# Nanobody mutations against Arabidopsis thioredoxin-like 1-2

The target was the thioredoxin domain of chloroplastic thioredoxin-like 1-2 from Arabidopsis thaliana.

Target sequence: ANHLVDSLLNAGDRLVVLDFYSPGCGGCKSLHPKICQLAETNPNVMFLKVNQEELRTMCHGLNVHVLPFFKFYRGAEGKVCSFSCTIATINKFKKALDKHGS

Starting nanobody, numbered sequentially along the chain: EVQLVESGGGLVQAGGSLRLFCAASGFTVSTYAMAWLRQAPGKRREWVADIDRRGNTFYADSVKDRFTISRDNAKNTVSLQMNSLKPEDTAIYFCARNRLPFPLFDGYYEEEYNYWGQGTQVTVSS

Co-folded model of the target and the binder:
């Protein structure tokens, strides 16, 4: 929890992507390699993984109830979007990166 | 030195109104998210309302449409207008500064805040 707040503070004006997952989530496992590829091609975006099983109370406080789930934060704007997606709907994620990334 | 000082609390009849004030020093209130929280005896601290850097306001369901958070940048204060008060609103009310310019969590999450006032007592009698 403290690490999340610190990370958002340290990101400055960078886009921050929170990637909510659990070890038992098949959709999360399928999506992970693609998210890693996108992270490598977007080095100016901060990607943070949040393990729901380890941080259940925190995830409820962030209003995360379905996995896989993503929240995008930017600077003083705060949350700029949030959504669930799958490997089949990965274009949702790519569009969000294009829209909020710079 | 950062300080937050609440005032305006007191005893009020059910259905009545009170306005709380939070005077800030050592920082500019418009650069951080600011919050009101409350704690009734024997209960956990509860989030009441937020105002973010951009002026957006957020309220707990239990106070929505009865309470209004606002900010006066010229006086460097945050206030909470409380209308239609109920006995269950009885608590010590705290002003807090968020570490972020926006609220991150729904509800109360202690790690989000880095400065607190001493609190002001609000008592609502039937």
């Amino acid at each position: 929890a403290n690490h999340l707040v610190d990370s958002l503070l340290n990101a400055g004006d960078r886009l921050v992507v929170l990637d909510f997952y659990s070890p038992g989530c098949g959709g999360c496992k399928s999506l992970h390699p693609k998210i890693c590829q996108l992270a490598e091609t977007n080095p100016n975006v901060m990607f943070l993984k949040v393990n729901q099983e380890e941080l259940r109370t925190m995830c409820h406080g962030l209003n995360v109830h379905v996995l896989p789930f993503f929240k995008f934060y930017r600077g003083a704007e705060g949350k700029v979007c949030s959504f669930s997606c799958t490997i089949a709907t990965i274009n949702k994620f790519k569009k969000a990166l294009d829209k909020h990334g710079s | 030195e950062v300080q937050l000082v609440e005032s305006g609390g007191g005893l009020v009849q059910a259905g009545g109104s009170l306005r709380l004030f939070c005077a800030a020093s050592g920082f500019t209130v418009s650069t951080y998210a600011m919050a009101w929280l409350r704690q009734a005896p024997g209960k956990r601290r509860e989030w009441v309302a937020d105002i973010d850097r951009r002026g957006n306001t957020f309220y707990a369901d239990s106070v929505k449409d009865r309470f209004t958070i606002s900010r006066d940048n010229a006086k460097n204060t945050v206030s909470l207008q409380m209308n239609s008060l109920k006995p269950e609103d009885t608590a010590i009310y705290f002003c807090a500064r968020n570490r972020l310019p926006f609220p991150l969590f729904d509800g109360y999450y202690e790690e989000e805040y880095n400065y607190w006032g001493q609190g002001t007592q609000v008592t609502v009698s039937s």

All structures and effects described here were predicted by models, and none was tested experimentally.

## R54->N and R99->I

Predicted affinity was lower with R54->N in CDR2 and R99->I in CDR3. Binder R54 had rested against target E77, while R99 had formed a salt bridge with target D6, hydrogen-bonded to N2 and lain along V5 and L9. The variant could not be placed reliably. Removing two positive charges beside acidic residues may have been the cost.

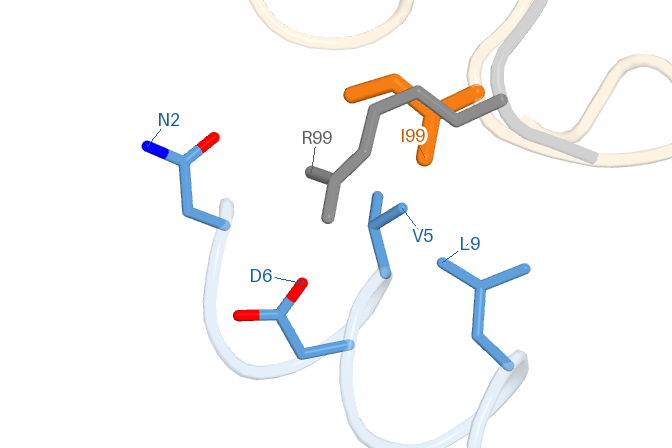
R99->I near target N2, V5, D6 and L9, with the old side chain gray, the new one orange and target residues blue. In every panel, a dashed line is a polar contact in that particular model; a bond that most other predictions lack is treated as absent in the text.

## P101->F

The CDR3 mutation P101->F was predicted to be harmless, but offered no gain and was not kept. Proline had touched target A76, whereas phenylalanine found no steady partner. The nanobody shifted, gaining hydrogen bonds from its R44 to target H60 and its L104 backbone to target Y73, which perhaps offset lost contacts with target A76, L9 and L62.

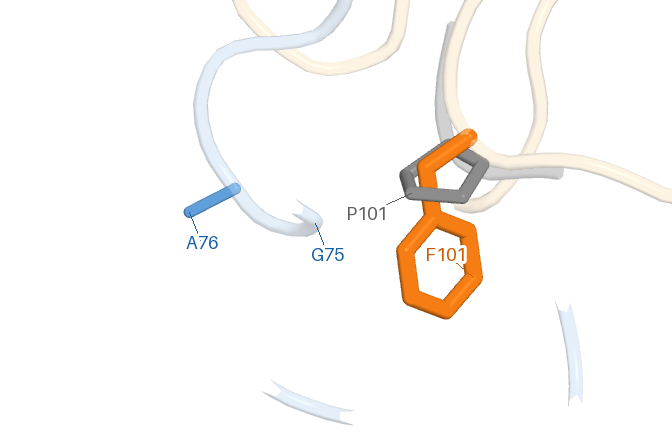
P101->F beside target G75 and A76.

## F102->Y and Y109->M

Together, F102->Y and Y109->M in CDR3 were predicted to be helpful, and this variant became the parent sequence. Binder Y102 added a hydroxyl while keeping an aromatic ring against target Y73 and G78. Binder Y109 had grazed target M58, and the more flexible methionine brushed A1 and T57 as well. Binder R53 left target A76. These small differences did not clearly explain the gain.

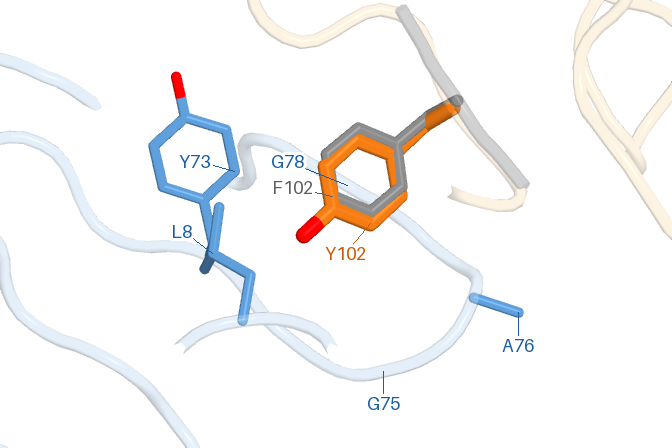
F102->Y among target L8, Y73, G75, A76 and G78.

## R99->H and M109->S

The variant carrying R99->H and M109->S had much lower predicted affinity, and its position on the target was uncertain. Histidine is shorter than arginine and mostly neutral, so it probably could not preserve the salt bridge to target D6. Serine offered less surface than methionine toward target A1, T57 and M58.

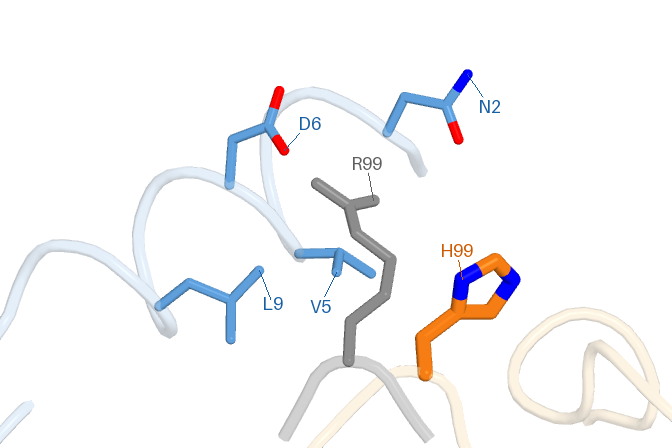
R99->H with target N2, V5, D6 and L9.

## P101->T and D106->L

Pairing P101->T with D106->L in CDR3 was predicted to be very harmful. Binder P101 had sat against target A76, and D106 had shared a backbone-to-backbone hydrogen bond with target G61. No dependable complex emerged. Since that bond needed no particular side chain, a change in loop shape was one possible cause.

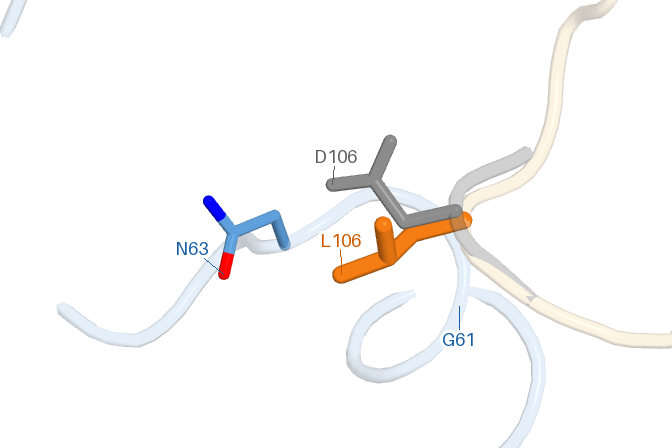
D106->L near target G61 and N63.

## D106->Y

On its own, D106->Y gave higher predicted affinity and entered the parent sequence. The backbone hydrogen bond to target G61 disappeared, and the tyrosine made no consistent contact. Its neighbors gained instead: binder F105 reached target A1, and binder Y108 settled against target H60 and G61. The benefit therefore seemed indirect, perhaps arising from how CDR3 lay on the surface.

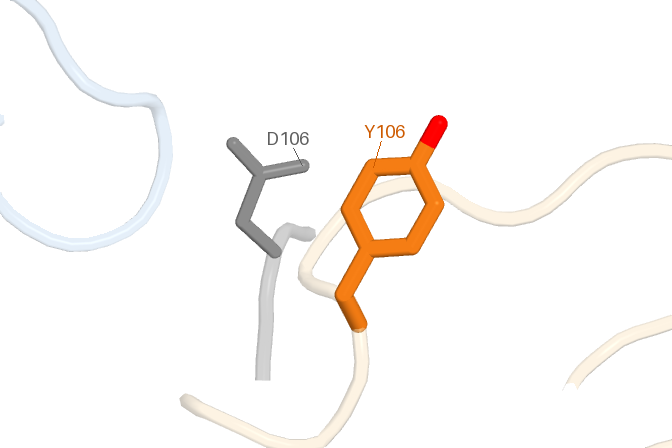
D106->Y, with the old binder laid onto the new pose and no target residue near enough to draw.

## R99->K and L104->F

The CDR3 mutations R99->K and L104->F were predicted to be harmful together. Lysine retained the charge and the contact with target V5, but not the bonds to N2 and D6 or the contact with L9. Phenylalanine kept leucine's partners, target L4, L8, L62 and Y73, and added L18. Either the missing polar bonds or the extra bulk could have outweighed that wider reach.

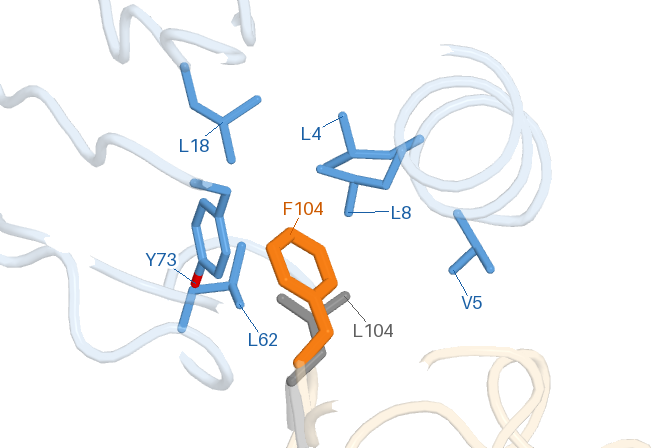
L104->F among target L4, L8, L18, L62 and Y73.

## P101->L and Y108->L

Predicted affinity fell sharply with P101->L and Y108->L, and no bound arrangement could be trusted. In the parent sequence, P101 had met target A76, while Y108 had covered target T57, H60 and G61. Leucine has neither proline's backbone restraint nor tyrosine's flat ring, and either loss may have unsettled CDR3.

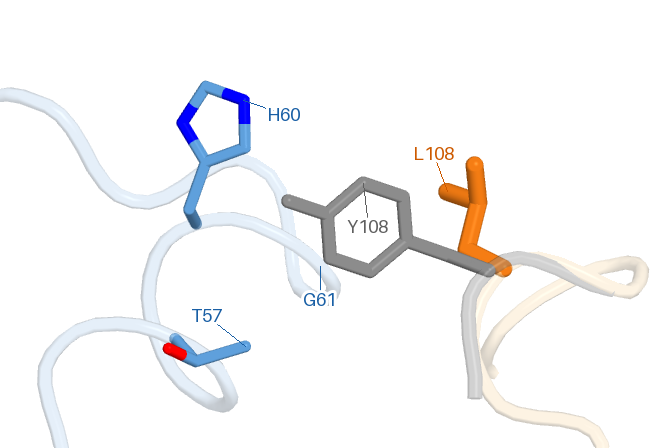
Y108->L near target T57, H60 and G61, with the variant laid onto the parent's pose.

## L100->F and Y102->W

Enlarging two CDR3 residues through L100->F and Y102->W was predicted to be very harmful. Binder F100 stayed on target L8 and L9 but lost V5. Binder W102 left target Y73 to lie along A76, E77 and G78, hydrogen-bonding to the A76 backbone. Binder R99 also lost its bonds to target N2 and D6, suggesting that the larger side chains displaced the loop.

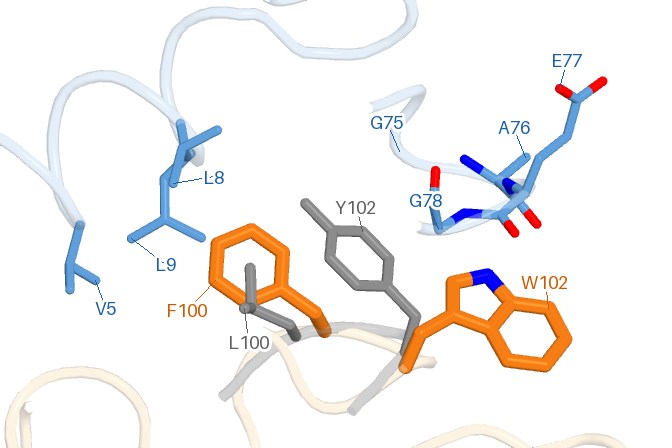
Y102->W and L100->F with target V5, L8, L9, A76, E77 and G78.

## P101->L and E111->Y

With P101->L and E111->Y in CDR3, predicted affinity was much lower. Leucine still touched target A76, while tyrosine kept target N2 but lost A1. Binder Y106 gained a backbone bond to target G61, but binder R99, F105 and Y108 lost links to target N2, A1 and H60, respectively. These scattered losses could not be assigned to either mutation alone.

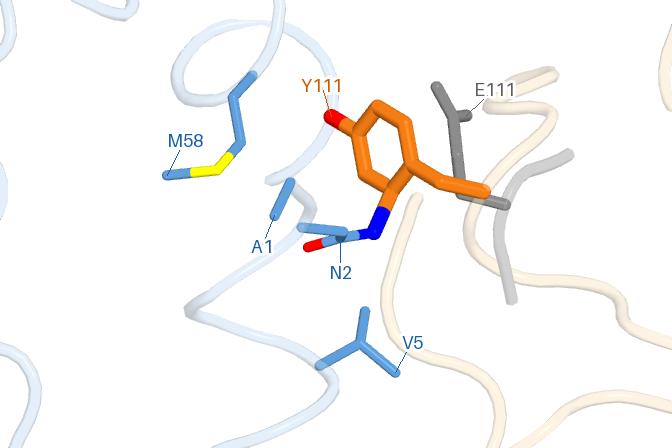
E111->Y beside target A1, N2, V5 and M58.

## Y102->V and E112->F

The CDR3 combination of Y102->V and E112->F was predicted to be strongly harmful. Valine exchanged the ring's packing against target Y73 for a backbone hydrogen bond, and lay against E77 and G78. Binder E112 had only skimmed target V5, whereas phenylalanine engaged V5 and M58. Binder F105 lost target A1 and M58, so the new ring may have competed for occupied surface.

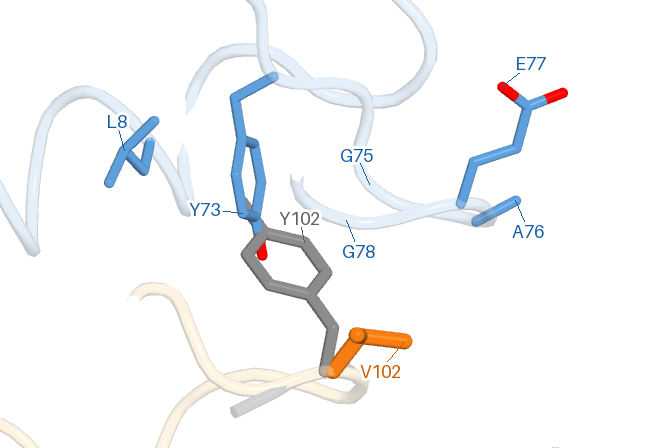
Y102->V near target L8, Y73, E77 and G78.

## L104->V and E111->Y

Predicted affinity rose with L104->V and E111->Y, and both joined the parent sequence. The smaller valine kept target L8 and Y73 but released L4 and L62. Where binder E111 had touched target A1 and N2, tyrosine lay across N2, V5 and D6 and hydrogen-bonded to D6, apparently replacing binder R99, which lost its hold there.

Binder F105 gained target L4 and V5, and binder Y102 gained target G75. Valine may have made room for this repacking. E111->Y had fared poorly alongside P101->L, so its partner mutation evidently mattered.

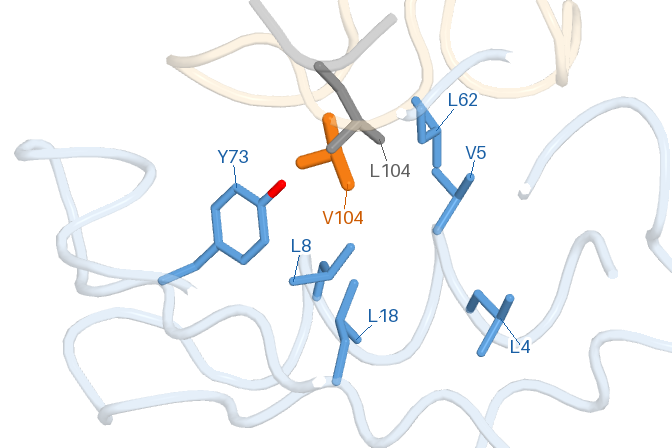
L104->V among target L4, V5, L8, L62 and Y73.

## R54->H and P103->L

Combining R54->H in CDR2 with P103->L in CDR3 was predicted to be very harmful and left the binding mode unresolved. Binder R54 had only brushed target A76 and E77, as P103 had target Y73. Such light contacts did not explain the loss, though proline may have shaped the loop between binder Y102 and V104.

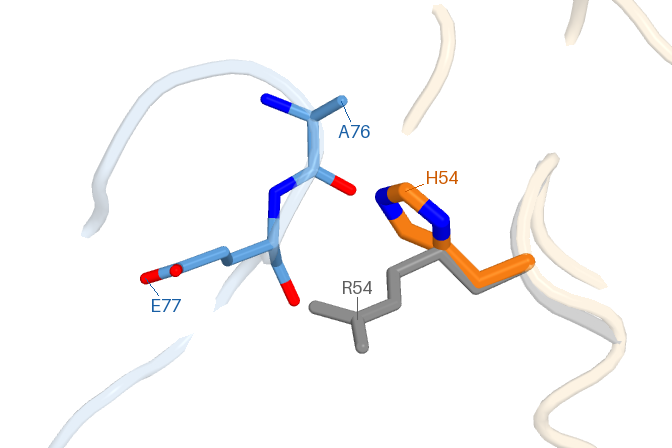
R54->H near target A76 and E77, with the variant superposed on the parent's pose.

## L100->F and Y102->F

The variant with L100->F and Y102->F had far lower predicted affinity. Both positions kept their partners, with binder F100 adding target V5 and F102 adding target E77, but binder V104 lost target L8. The contacts gave no clear explanation; crowding near target L8 and removal of the tyrosine hydroxyl were both possible causes.

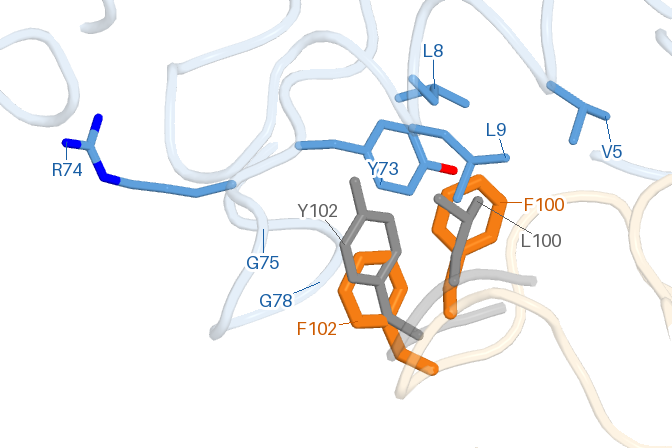
Y102->F and L100->F with target V5, L8, L9, Y73, G75 and G78.

## V104->F and Y111->D

Predicted affinity dropped steeply after V104->F and Y111->D. Phenylalanine added target L4, L18 and L62, while binder F105 lost target L4 and L8, as though the adjacent rings competed. Aspartate touched target A1 and bonded to the N2 backbone, but gave up V5 and the similarly charged D6. A new salt bridge from binder R54 to target E77 did not compensate.

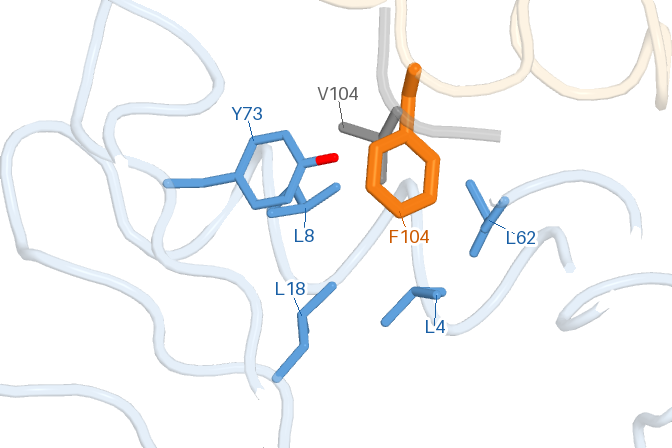
V104->F surrounded by target L4, L8, L18, L62 and Y73.

## R99->N and L100->F

R99->N with L100->F was predicted to be highly harmful, yielding no reliable placement. Binder R99 by then only grazed target V5 and L9, while L100 sat against target L8 and L9. Phenylalanine may have fitted that helix surface poorly, although a remaining role for arginine could not be excluded.

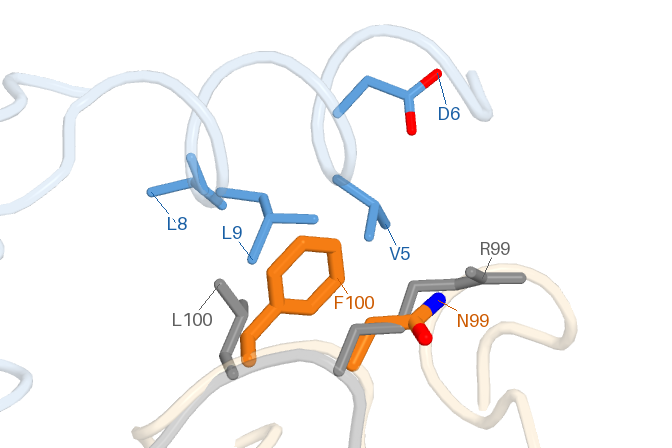
L100->F and R99->N near target V5, D6, L8 and L9, with the variant laid onto the parent's pose.

## Y106->W and M109->F

Much lower predicted affinity followed Y106->W and M109->F. Tryptophan retained the contact with target L62 that tyrosine had acquired by this stage. Phenylalanine kept methionine's partners, target A1 and M58, and added L55, while binder R99 regained target V5. The contacts did not account for the decline, though the bulkier side chains may have strained the loop.

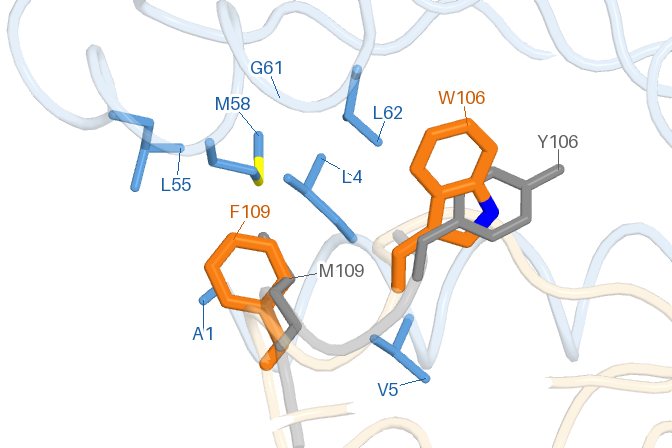
M109->F and Y106->W with target A1, L55, M58, G61 and L62.

## M109->V and E112->T

The mutations M109->V and E112->T were predicted to be very harmful as a pair, and no well-defined complex was obtained. Binder M109 had rested on target A1 and M58, while E112 had scarcely reached target V5. Both replacements are shorter and branch near the backbone, which could have reduced their reach or altered the loop.

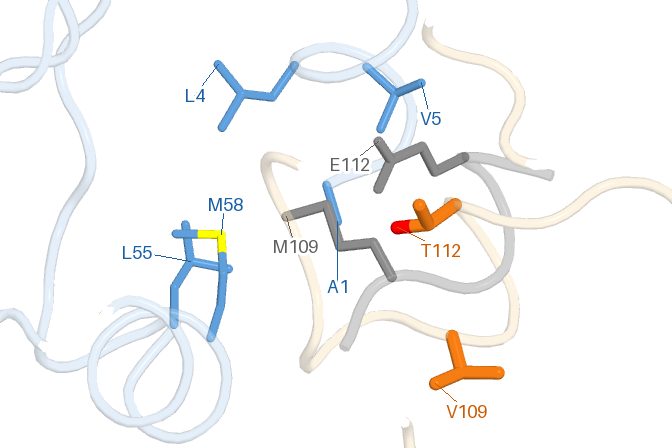
M109->V and E112->T near target A1, L4, V5, L55 and M58.

## The resulting design and what the target favored

The best design came from the L104->V and E111->Y variant, which also carried F102->Y, D106->Y and Y109->M. Its predicted affinity was much higher than that of the starting nanobody, and its interface was modelled with confidence.

Final sequence: EVQLVESGGGLVQAGGSLRLFCAASGFTVSTYAMAWLRQAPGKRREWVADIDRRGNTFYADSVKDRFTISRDNAKNTVSLQMNSLKPEDTAIYFCARNRLPYPVFYGYMEYEYNYWGQGTQVTVSS

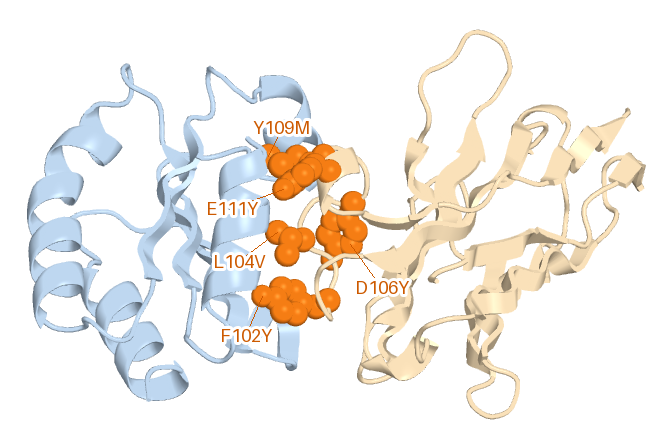
The final complex, with the target pale blue, the binder pale orange and side chains that differ from the start as orange spheres.

The predictions favored a largely hydrophobic CDR3 spread across the target's helices and neighboring strands. Modest aliphatic side chains suited binder L100, on target L8 and L9, and binder V104, on target L8 and Y73. Aromatic rings suited binder Y102, against target Y73, G75 and G78, and binder F105, against target L4, V5, L8 and M58, although F105 was never varied.

Around these, the best model placed binder Y106 on target L62, binder Y108 on target T57, M58 and G61, and the flexible binder M109 on target A1 and M58. Binder Y111 combined packing against target N2 and V5 with a hydrogen bond to D6.

Because most mutations came in pairs, individual preferences remained tentative. The predictions disfavored every variant that replaced binder R99, P103 or Y108 or shortened M109, and no replacement of P101 brought a gain. They also went against variants with phenylalanine at binder positions 100, 104 or 109, or tryptophan at 102 or 106, even when those rings touched more of the target. Overall, they favored side chains sized to pack alongside their neighbors over the largest that could reach the surface.